How does a small helical binder grip a surface where greasy side chains sit beside charged ones? This site offered leucines and aromatic rings to cover, along with glutamates that are costly to bury without a polar partner. The target was a four helix bundle protein from Leptolyngbyaceae, and the binder was a 63-residue minibinder.

Target: MNHPFIISYRELRVYQAAIDLAVQVFEHSQTFPPEERELLTVPLLRAAQLVCVYVAQAWLRRRYHSAFIATLNQAEAEAAATQVWLELAVLGTYLDAEVGQELHHACRQVLMALDHLIEHAAA

Starting binder: MSDLSPVDAYLRLYSRKVRDPETRAELRRAIAAGDLEEWFLVRARHRGPAAYRRTAERIEARR

Here is the predicted structure of the unmutated complex.
């Protein structure tokens, strides 16, 4: 019997972009005030991390069309949530406005990639 | 009745932790008015003039 071939979601460009986003969010959040940790920092980190998780789960479900699309929609929701938390961090002055715009743009690139996957699968 | 907006949850939970009753009341009024920028300005005013200037600058930069 041959070695099982593991089909890796890690090779997806959208997964790599989501990981890069999550790492950047983590790195920038390290300077956020401790008093913001529970209500802002943790929710921000979790939203960014869930994008990665939902992309990986969608890949594993890719042969089941409705599950694939629904899971990608969950990834989209978390990418949008990450954008919202980033905006709050900028308004709170914890994040530089230019960095906030860069990370918001990274979220938008992930959203565009998810839309492309959804549109391709719907065909 | 129940609003699960992440923004609304953040604003309400933060406001409950503010110990100064006058500041807490102002924060709650900003939530009721749907005025996110005012909410952050009220919070910054409570922290001091430098915090207020930084917050005002961030608000202007979003335009």
């Amino acid at each position: 019997m041959n070695h099982p071939f593991i089909i890796s979601y890690r090779e997806l460009r959208v997964y790599q972009a989501a990981i890069d986003l999550a790492v950047q969010v983590f790195e920038h959040s390290q300077t956020f005030p401790p008093e913001e940790r529970e209500l802002l920092t943790v929710p921000l980190l979790r939203a960014a991390q869930l994008v990665c998780v939902y992309v990986a789960q969608a890949w594993l479900r890719r042969r089941y069309h409705s599950a694939f699309i629904a899971t990608l929609n969950q990834a989209e929701a978390e990418a949008a949530a990450t954008q919202v938390w980033l905006e709050l961090a900028v308004l709170g002055t914890y994040l530089d406005a230019e960095v906030g715009q860069e990370l918001h743009h990274a979220c938008r690139q992930v959203l565009m990639a998810l839309d492309h996957l959804i549109e391709h699968a719907a065909a | 009745m129940s609003d699960l907006s992440p923004v609304d949850a953040y604003l309400r939970l933060y406001s409950r932790k503010v110990r100064d009753p006058e500041t807490r009341a102002e924060l709650r009024r900003a939530i009721a008015a749907g005025d996110l920028e005012e909410w952050f300005l009220v919070r910054a005013r409570h922290r001091g003039p430098a915090a207020y200037r930084r917050t005002a600058e961030r608000i202007e930069a979003r335009r």

All structures and binding effects here were model predictions, and experiments might show something different. Each candidate was built on, and compared with, the best design so far, called the parent sequence. Mutations always refer to the binder.

## Candidate 1

The first mutation, p.Ala50Glu, changed a helix 4 residue with no steady target contact. It was predicted to be neutral, and the parent sequence stayed. Glu50 also made no contact, although binder Arg47 lost its salt bridge to target Glu36.

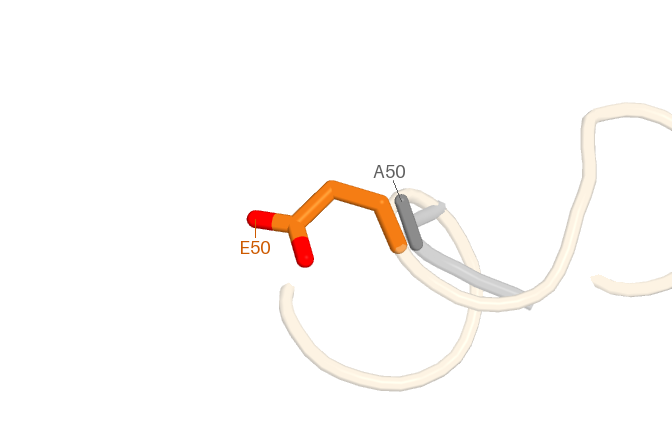
The p.Ala50Glu site, with no target residue close enough to draw; close-ups show old side chains gray, new ones orange and target residues blue. Each close-up shows one of several predicted models, with close polar atoms joined by dashes; the text counts only contacts that most of the models share.

## Candidate 2

Here p.Pro6Asp accompanied p.Arg43Trp. Pro6, in helix 1, had packed against target Trp85, while Arg43, in helix 3, had salt-bridged target Glu36 and hydrogen-bonded to target Tyr94. The pair underperformed in silico, with no reliable binding mode. Either a charge beside tryptophan or the lost salt bridge could have been responsible.

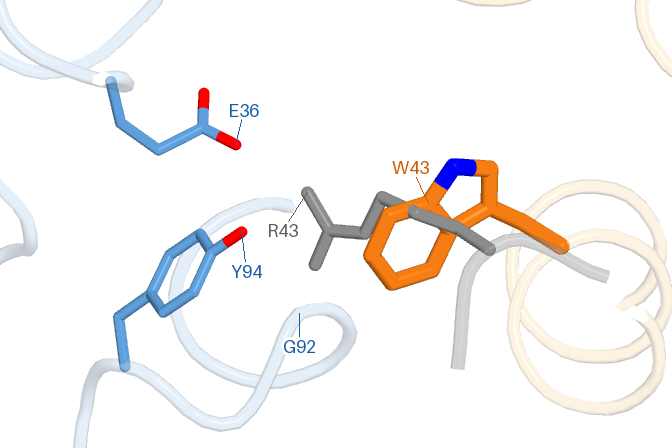
Binder p.Arg43Trp with target Glu36, Gly92 and Tyr94.

## Candidate 3

This candidate combined p.Lys17Arg, p.Leu36Tyr and p.Arg43Tyr. Lys17 had paired with target Glu38, Leu36 had touched target Leu88 and Leu91, and Arg43 had held target Glu36 and Tyr94. The predicted effect was negative. The complex could not be modelled confidently, and no single mutation could be blamed.

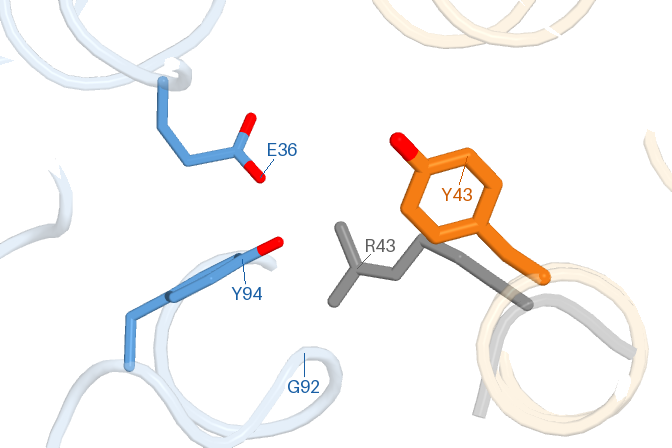
Binder p.Arg43Tyr with target Glu36, Gly92 and Tyr94.

## Candidate 4

Alone, p.Arg43Leu replaced the arginine bonded to target Glu36 and Tyr94. It was predicted to be deleterious, leaving the binder's placement uncertain. Leucine can make neither bond, and this parent sequence probably depended on Arg43 as a partner for the glutamate.

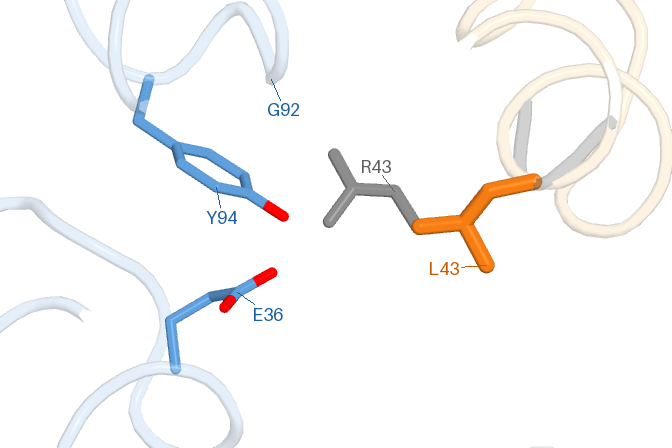
Binder p.Arg43Leu, laid onto the earlier pose, with target Glu36, Gly92 and Tyr94.

## Candidate 5

With p.Phe40Met, helix 3 gave up a ring that had rested on target Leu88, Leu91 and Gly92. The candidate underperformed in silico and found no convincing pose. Glycine leaves room for a flat ring, which flexible methionine probably replaced poorly.

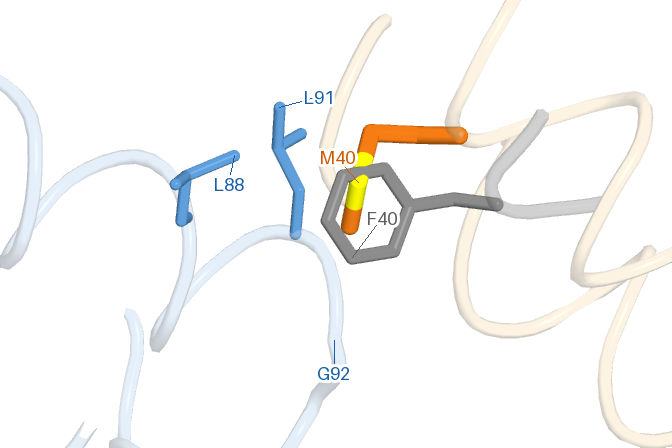
Binder p.Phe40Met with target Leu88, Leu91 and Gly92.

## Candidate 6

Next came p.Leu13Ile and p.Arg54Tyr, at residues touching target Leu39 and Thr93, respectively. Their predicted effect was negative, and the parent sequence again stood. Without a dependable pose, contacts could not explain why.

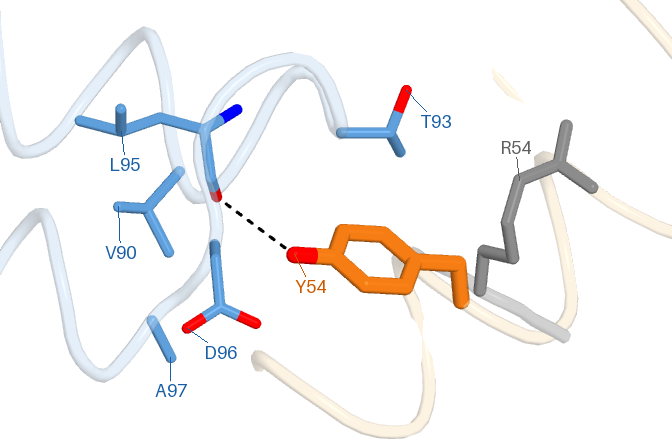
Binder p.Arg54Tyr with target Val90, Thr93 and Leu95 to Ala97.

## Candidate 7

In helix 1, p.Tyr14Arg replaced a tyrosine that only grazed target Glu36 and Leu39. It outperformed the parent sequence in silico and was carried forward. Arg14 salt-bridged target Glu36 and hydrogen-bonded to the backbone of target Glu35, while binder Arg47 released target Glu36 and Tyr94. A long, positive side chain apparently suited this acidic edge better.

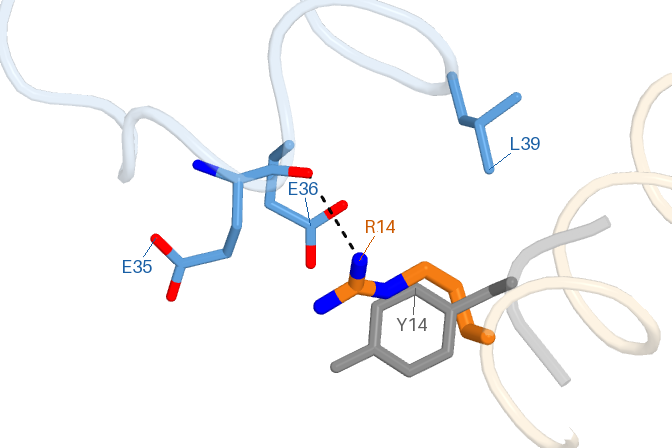
Binder p.Tyr14Arg with target Glu35, Glu36 and Leu39.

## Candidate 8

The mutations were p.Leu13Ala and p.Arg58Ile. Leu13 had packed against target Leu39. Arg58, in helix 4, had touched target Val90 and Ala97, with a hydrogen bond to the target's Leu95 backbone and a salt bridge to its Asp96.

The pair was predicted to be beneficial and entered the parent sequence. Ala13 only brushed target Leu39, and Ile58 lightly touched target Val90 and Thr93, so the contacts did not explain the gain.

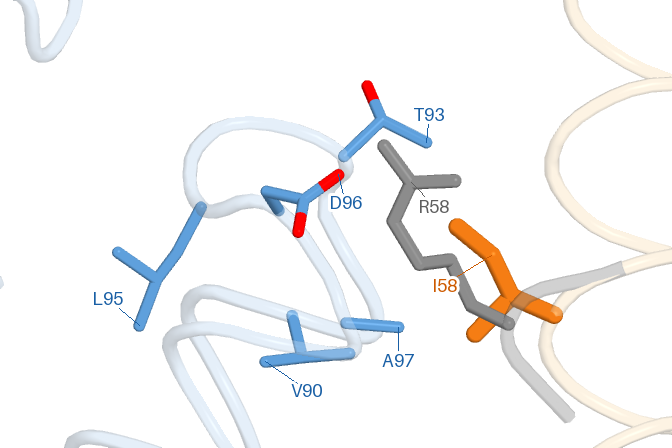
Binder p.Arg58Ile with target Val90, Thr93 and Leu95 to Ala97.

## Candidate 9

The single mutation p.Pro6Leu changed the proline lying against target Trp85. It underperformed in silico and was set aside. Leu6 packed against the same tryptophan, leaving no evident reason for the decline.

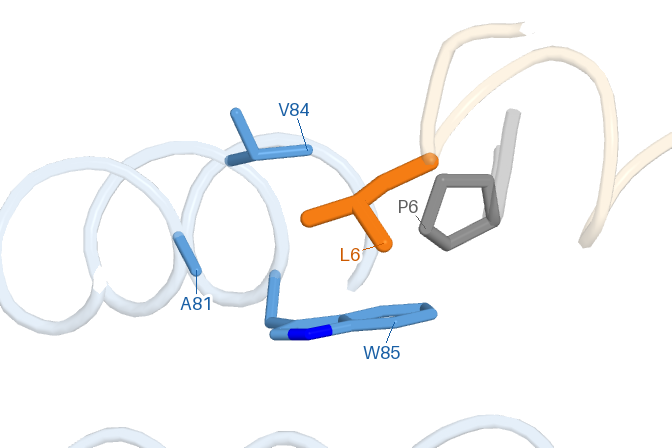
Binder p.Pro6Leu with target Ala81, Val84 and Trp85.

## Candidate 10

This time p.Pro6Asp joined p.Phe40Met, altering the contact with target Trp85 and the ring over target Leu88, Leu91 and Gly92. The predicted effect was strongly negative. Asp6 still touched target Trp85, but Met40 kept only target Leu91. The binder shifted, with its Leu11 meeting target Leu88 in place of its Val7 and Leu36. Losing the ring plausibly contributed.

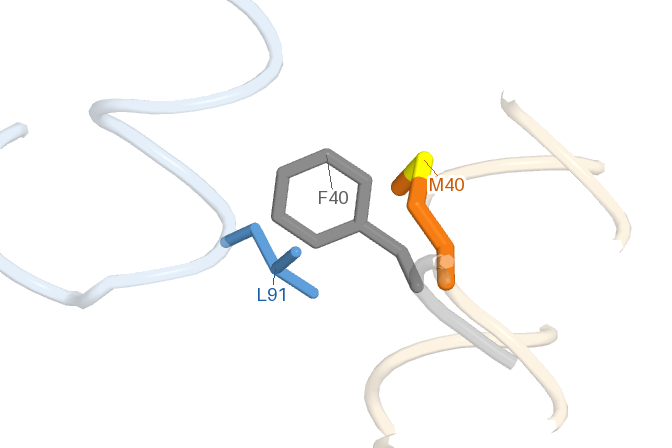
Binder p.Phe40Met with target Leu91, the old binder laid onto the new pose.

## Candidate 11

Two side chains shrank in p.Tyr10Leu and p.Leu36Val. Tyr10 had hydrogen-bonded to target Glu36 and packed against that residue and target Leu39, Leu40, Trp85 and Leu88. Leu36 had covered target Leu88 and Leu91.

The candidate underperformed badly in silico, with no trustworthy pose. Tyrosine's ring and hydroxyl had served both chemistries of the site, making its loss a likely cause, though the two mutations were not separated.

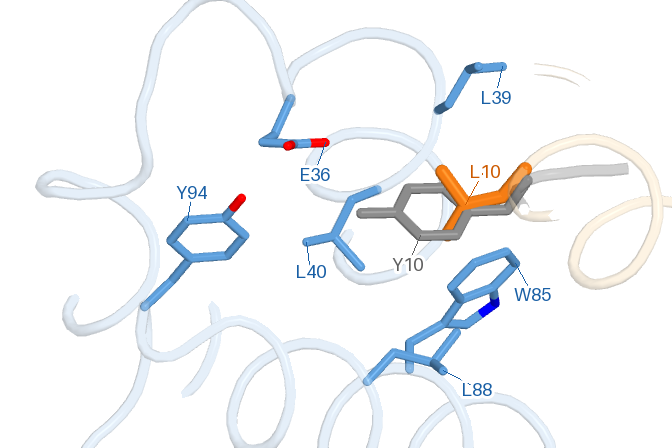
Binder p.Tyr10Leu with target Glu36, Leu39, Leu40, Trp85, Leu88 and Tyr94.

## Candidate 12

Here p.Pro6Leu, p.Lys17Arg and p.Arg43Leu came together. Pro6 lay against target Trp85, while Lys17 and Arg43 by now had no steady target contact. The predicted effect was positive, and all three were kept.

Arg17 salt-bridged target Glu38 and packed against target Leu39, Leu6 stayed on target Trp85, and Leu43 skimmed target Tyr94. Arg17 may have driven the gain, but it was not isolated. Arg43 had probably become dispensable once binder Arg14 paired with target Glu36.

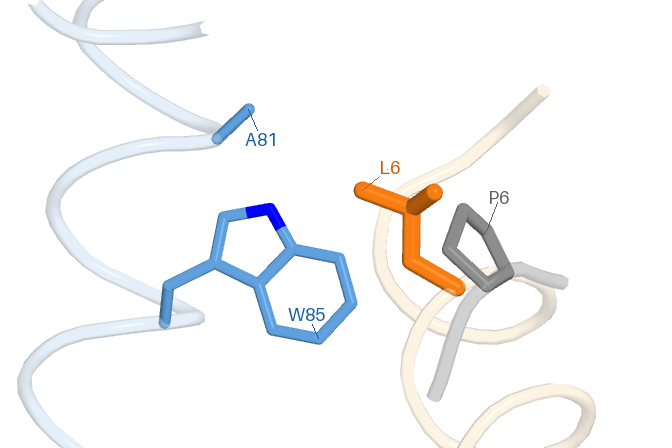
Binder p.Pro6Leu with target Ala81 and Trp85.

## Candidate 13

This candidate carried p.Leu36Tyr, p.Phe40Met and p.Arg54Trp. Leu36 and Phe40 had shared target Leu88 and Leu91, Phe40 also covered target Gly92, and Arg54 scarcely reached target Thr93. The set was predicted to be strongly deleterious.

In a shifted pose, Tyr36 hydrogen-bonded to target Glu87 and the target's Val84 backbone, Met40 touched target Glu87 and Leu91, and Trp54 met target Val90. Binder Tyr10 lost its hydrogen bond to target Glu36. The new contacts apparently could not compensate for the disturbed center.

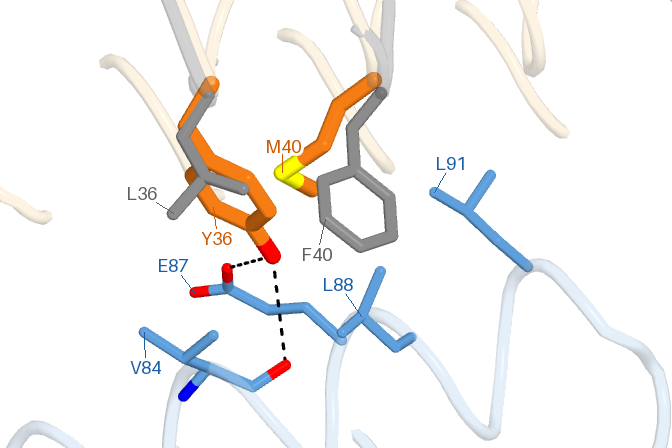
Binder p.Leu36Tyr and p.Phe40Met with target Val84, Glu87, Leu88 and Leu91, the old binder laid onto the new pose.

## Candidate 14

The mutation p.Ala50Glu returned, with Ala50 still lacking a steady target contact. The predicted effect was neutral, and it was not adopted. Glu50 likewise stayed clear of the target.

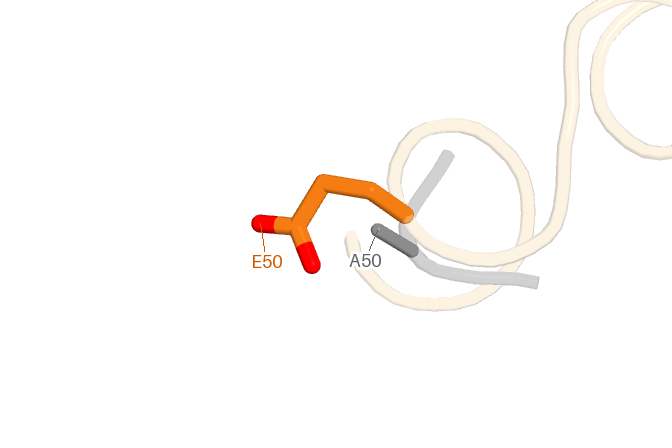
The p.Ala50Glu site, with no target residue close enough to draw.

## Candidate 15

In helix 3, p.Trp39Phe trimmed a residue with no steady target contact. It underperformed by a wide margin in silico. Phe39 made no contact either, so the interface gave no explanation. The tryptophan may have supported the binder's own fold.

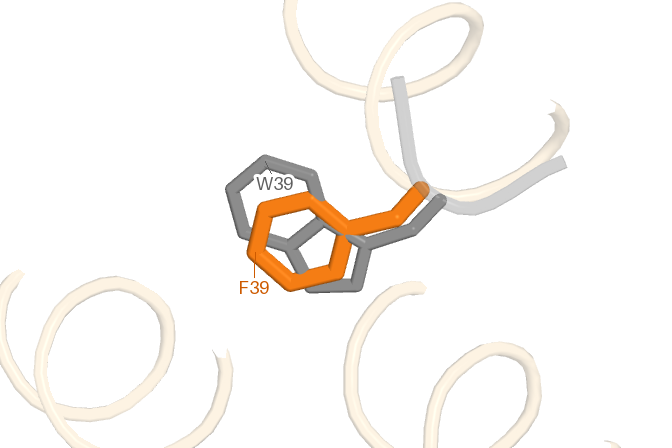
The p.Trp39Phe site, with no target residue close enough to draw.

## Candidate 16

Both p.Val7Met and p.Phe40His changed residues touching target Leu88, with Phe40 also spanning target Leu91 and Gly92. A large negative effect was predicted. Met7 reached target Val84 and Leu88, but His40 retained only target Leu91, and binder Leu36 left target Leu88. A smaller, polar ring probably suited this greasy patch poorly, though Met7 may have contributed.

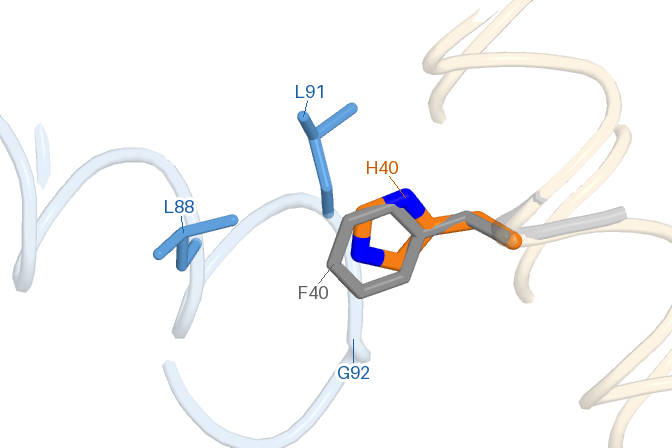
Binder p.Phe40His with target Leu88, Leu91 and Gly92.

## Candidate 17

This candidate paired p.Asp3Ala, at a residue packed against target Val84, with p.Leu27Met, at a helix 2 position without steady target contact. It outperformed in silico and became the parent sequence.

Ala3 barely reached target Val84, and Met27 stayed off the target. Binder Arg47 traded a hydrogen bond to the target's Gly92 backbone for one to its Tyr94, and salt-bridged target Glu35 and Glu36. Those bonds, or removing a charge beside valine, may have helped, but neither mutation was tested alone.

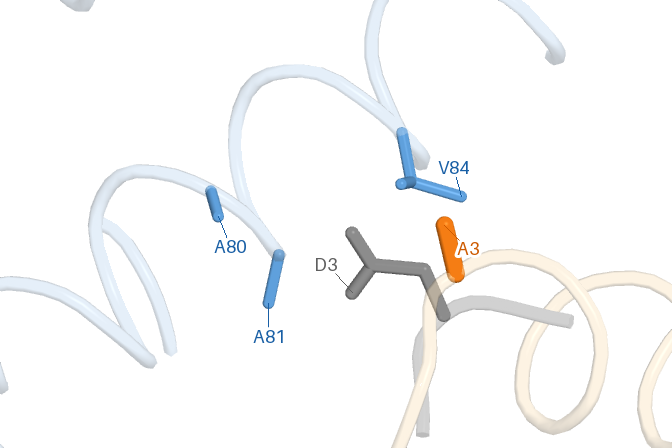
Binder p.Asp3Ala with target Ala80, Ala81 and Val84.

## Candidate 18

The mutations p.Arg14Ala and p.Arg17Tyr replaced arginines that salt-bridged target Glu36 and Glu38, respectively, and both touched target Leu39. They were predicted to be highly deleterious. Tyr17 still packed against target Leu39 and Ala14 grazed it, but both salt bridges vanished, as did those of binder Arg47. Leaving the glutamates without positive partners was the likely cost.

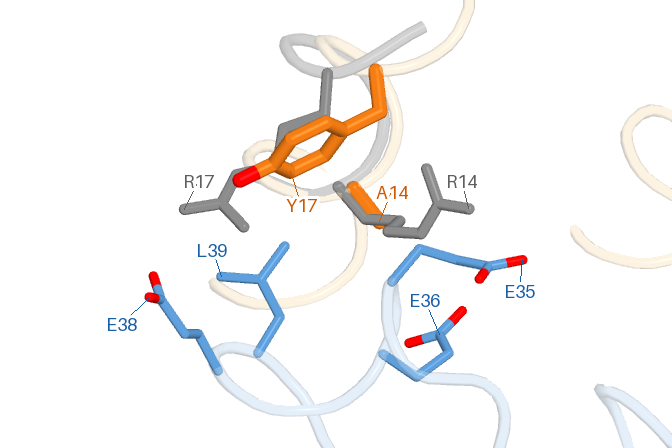
Binder p.Arg14Ala and p.Arg17Tyr with target Glu35, Glu36, Glu38 and Leu39.

## What the predictions favored

Candidate 17 was the overall best, greatly outperforming the start in silico with a confidently modelled interface. It carried p.Asp3Ala, p.Pro6Leu, p.Leu13Ala, p.Tyr14Arg, p.Lys17Arg, p.Leu27Met, p.Arg43Leu and p.Arg58Ile.

Final binder: MSALSLVDAYLRARSRRVRDPETRAEMRRAIAAGDLEEWFLVLARHRGPAAYRRTAEIIEARR

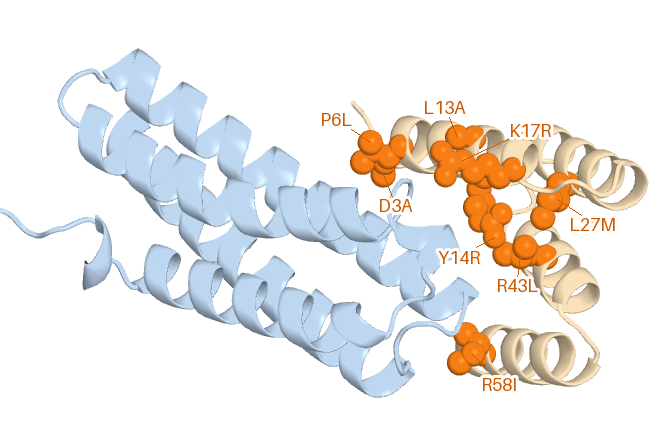
The final complex, with the target pale blue, the binder pale orange and side chains differing from the start as orange spheres.

The predictions favored a hydrophobic center, with binder Phe40 over target Leu88, Leu91 and Gly92, supported by aliphatic binder Val7 and Leu36. Binder Tyr10 linked that center to the acidic edge through its ring and hydroxyl. There, binder arginines 14, 17 and 47 paired with target Glu36, Glu38 and Glu35/Glu36, respectively.

Peripheral contacts could be lighter, as at binder positions 13 and 58, and changes at 6 and 43 depended on the surrounding sequence. The predictions argued against methionine or histidine at binder position 40, shrinking binder Tyr10 and Leu36 together, trimming binder Trp39, and stripping positive charge from beside the target's glutamates.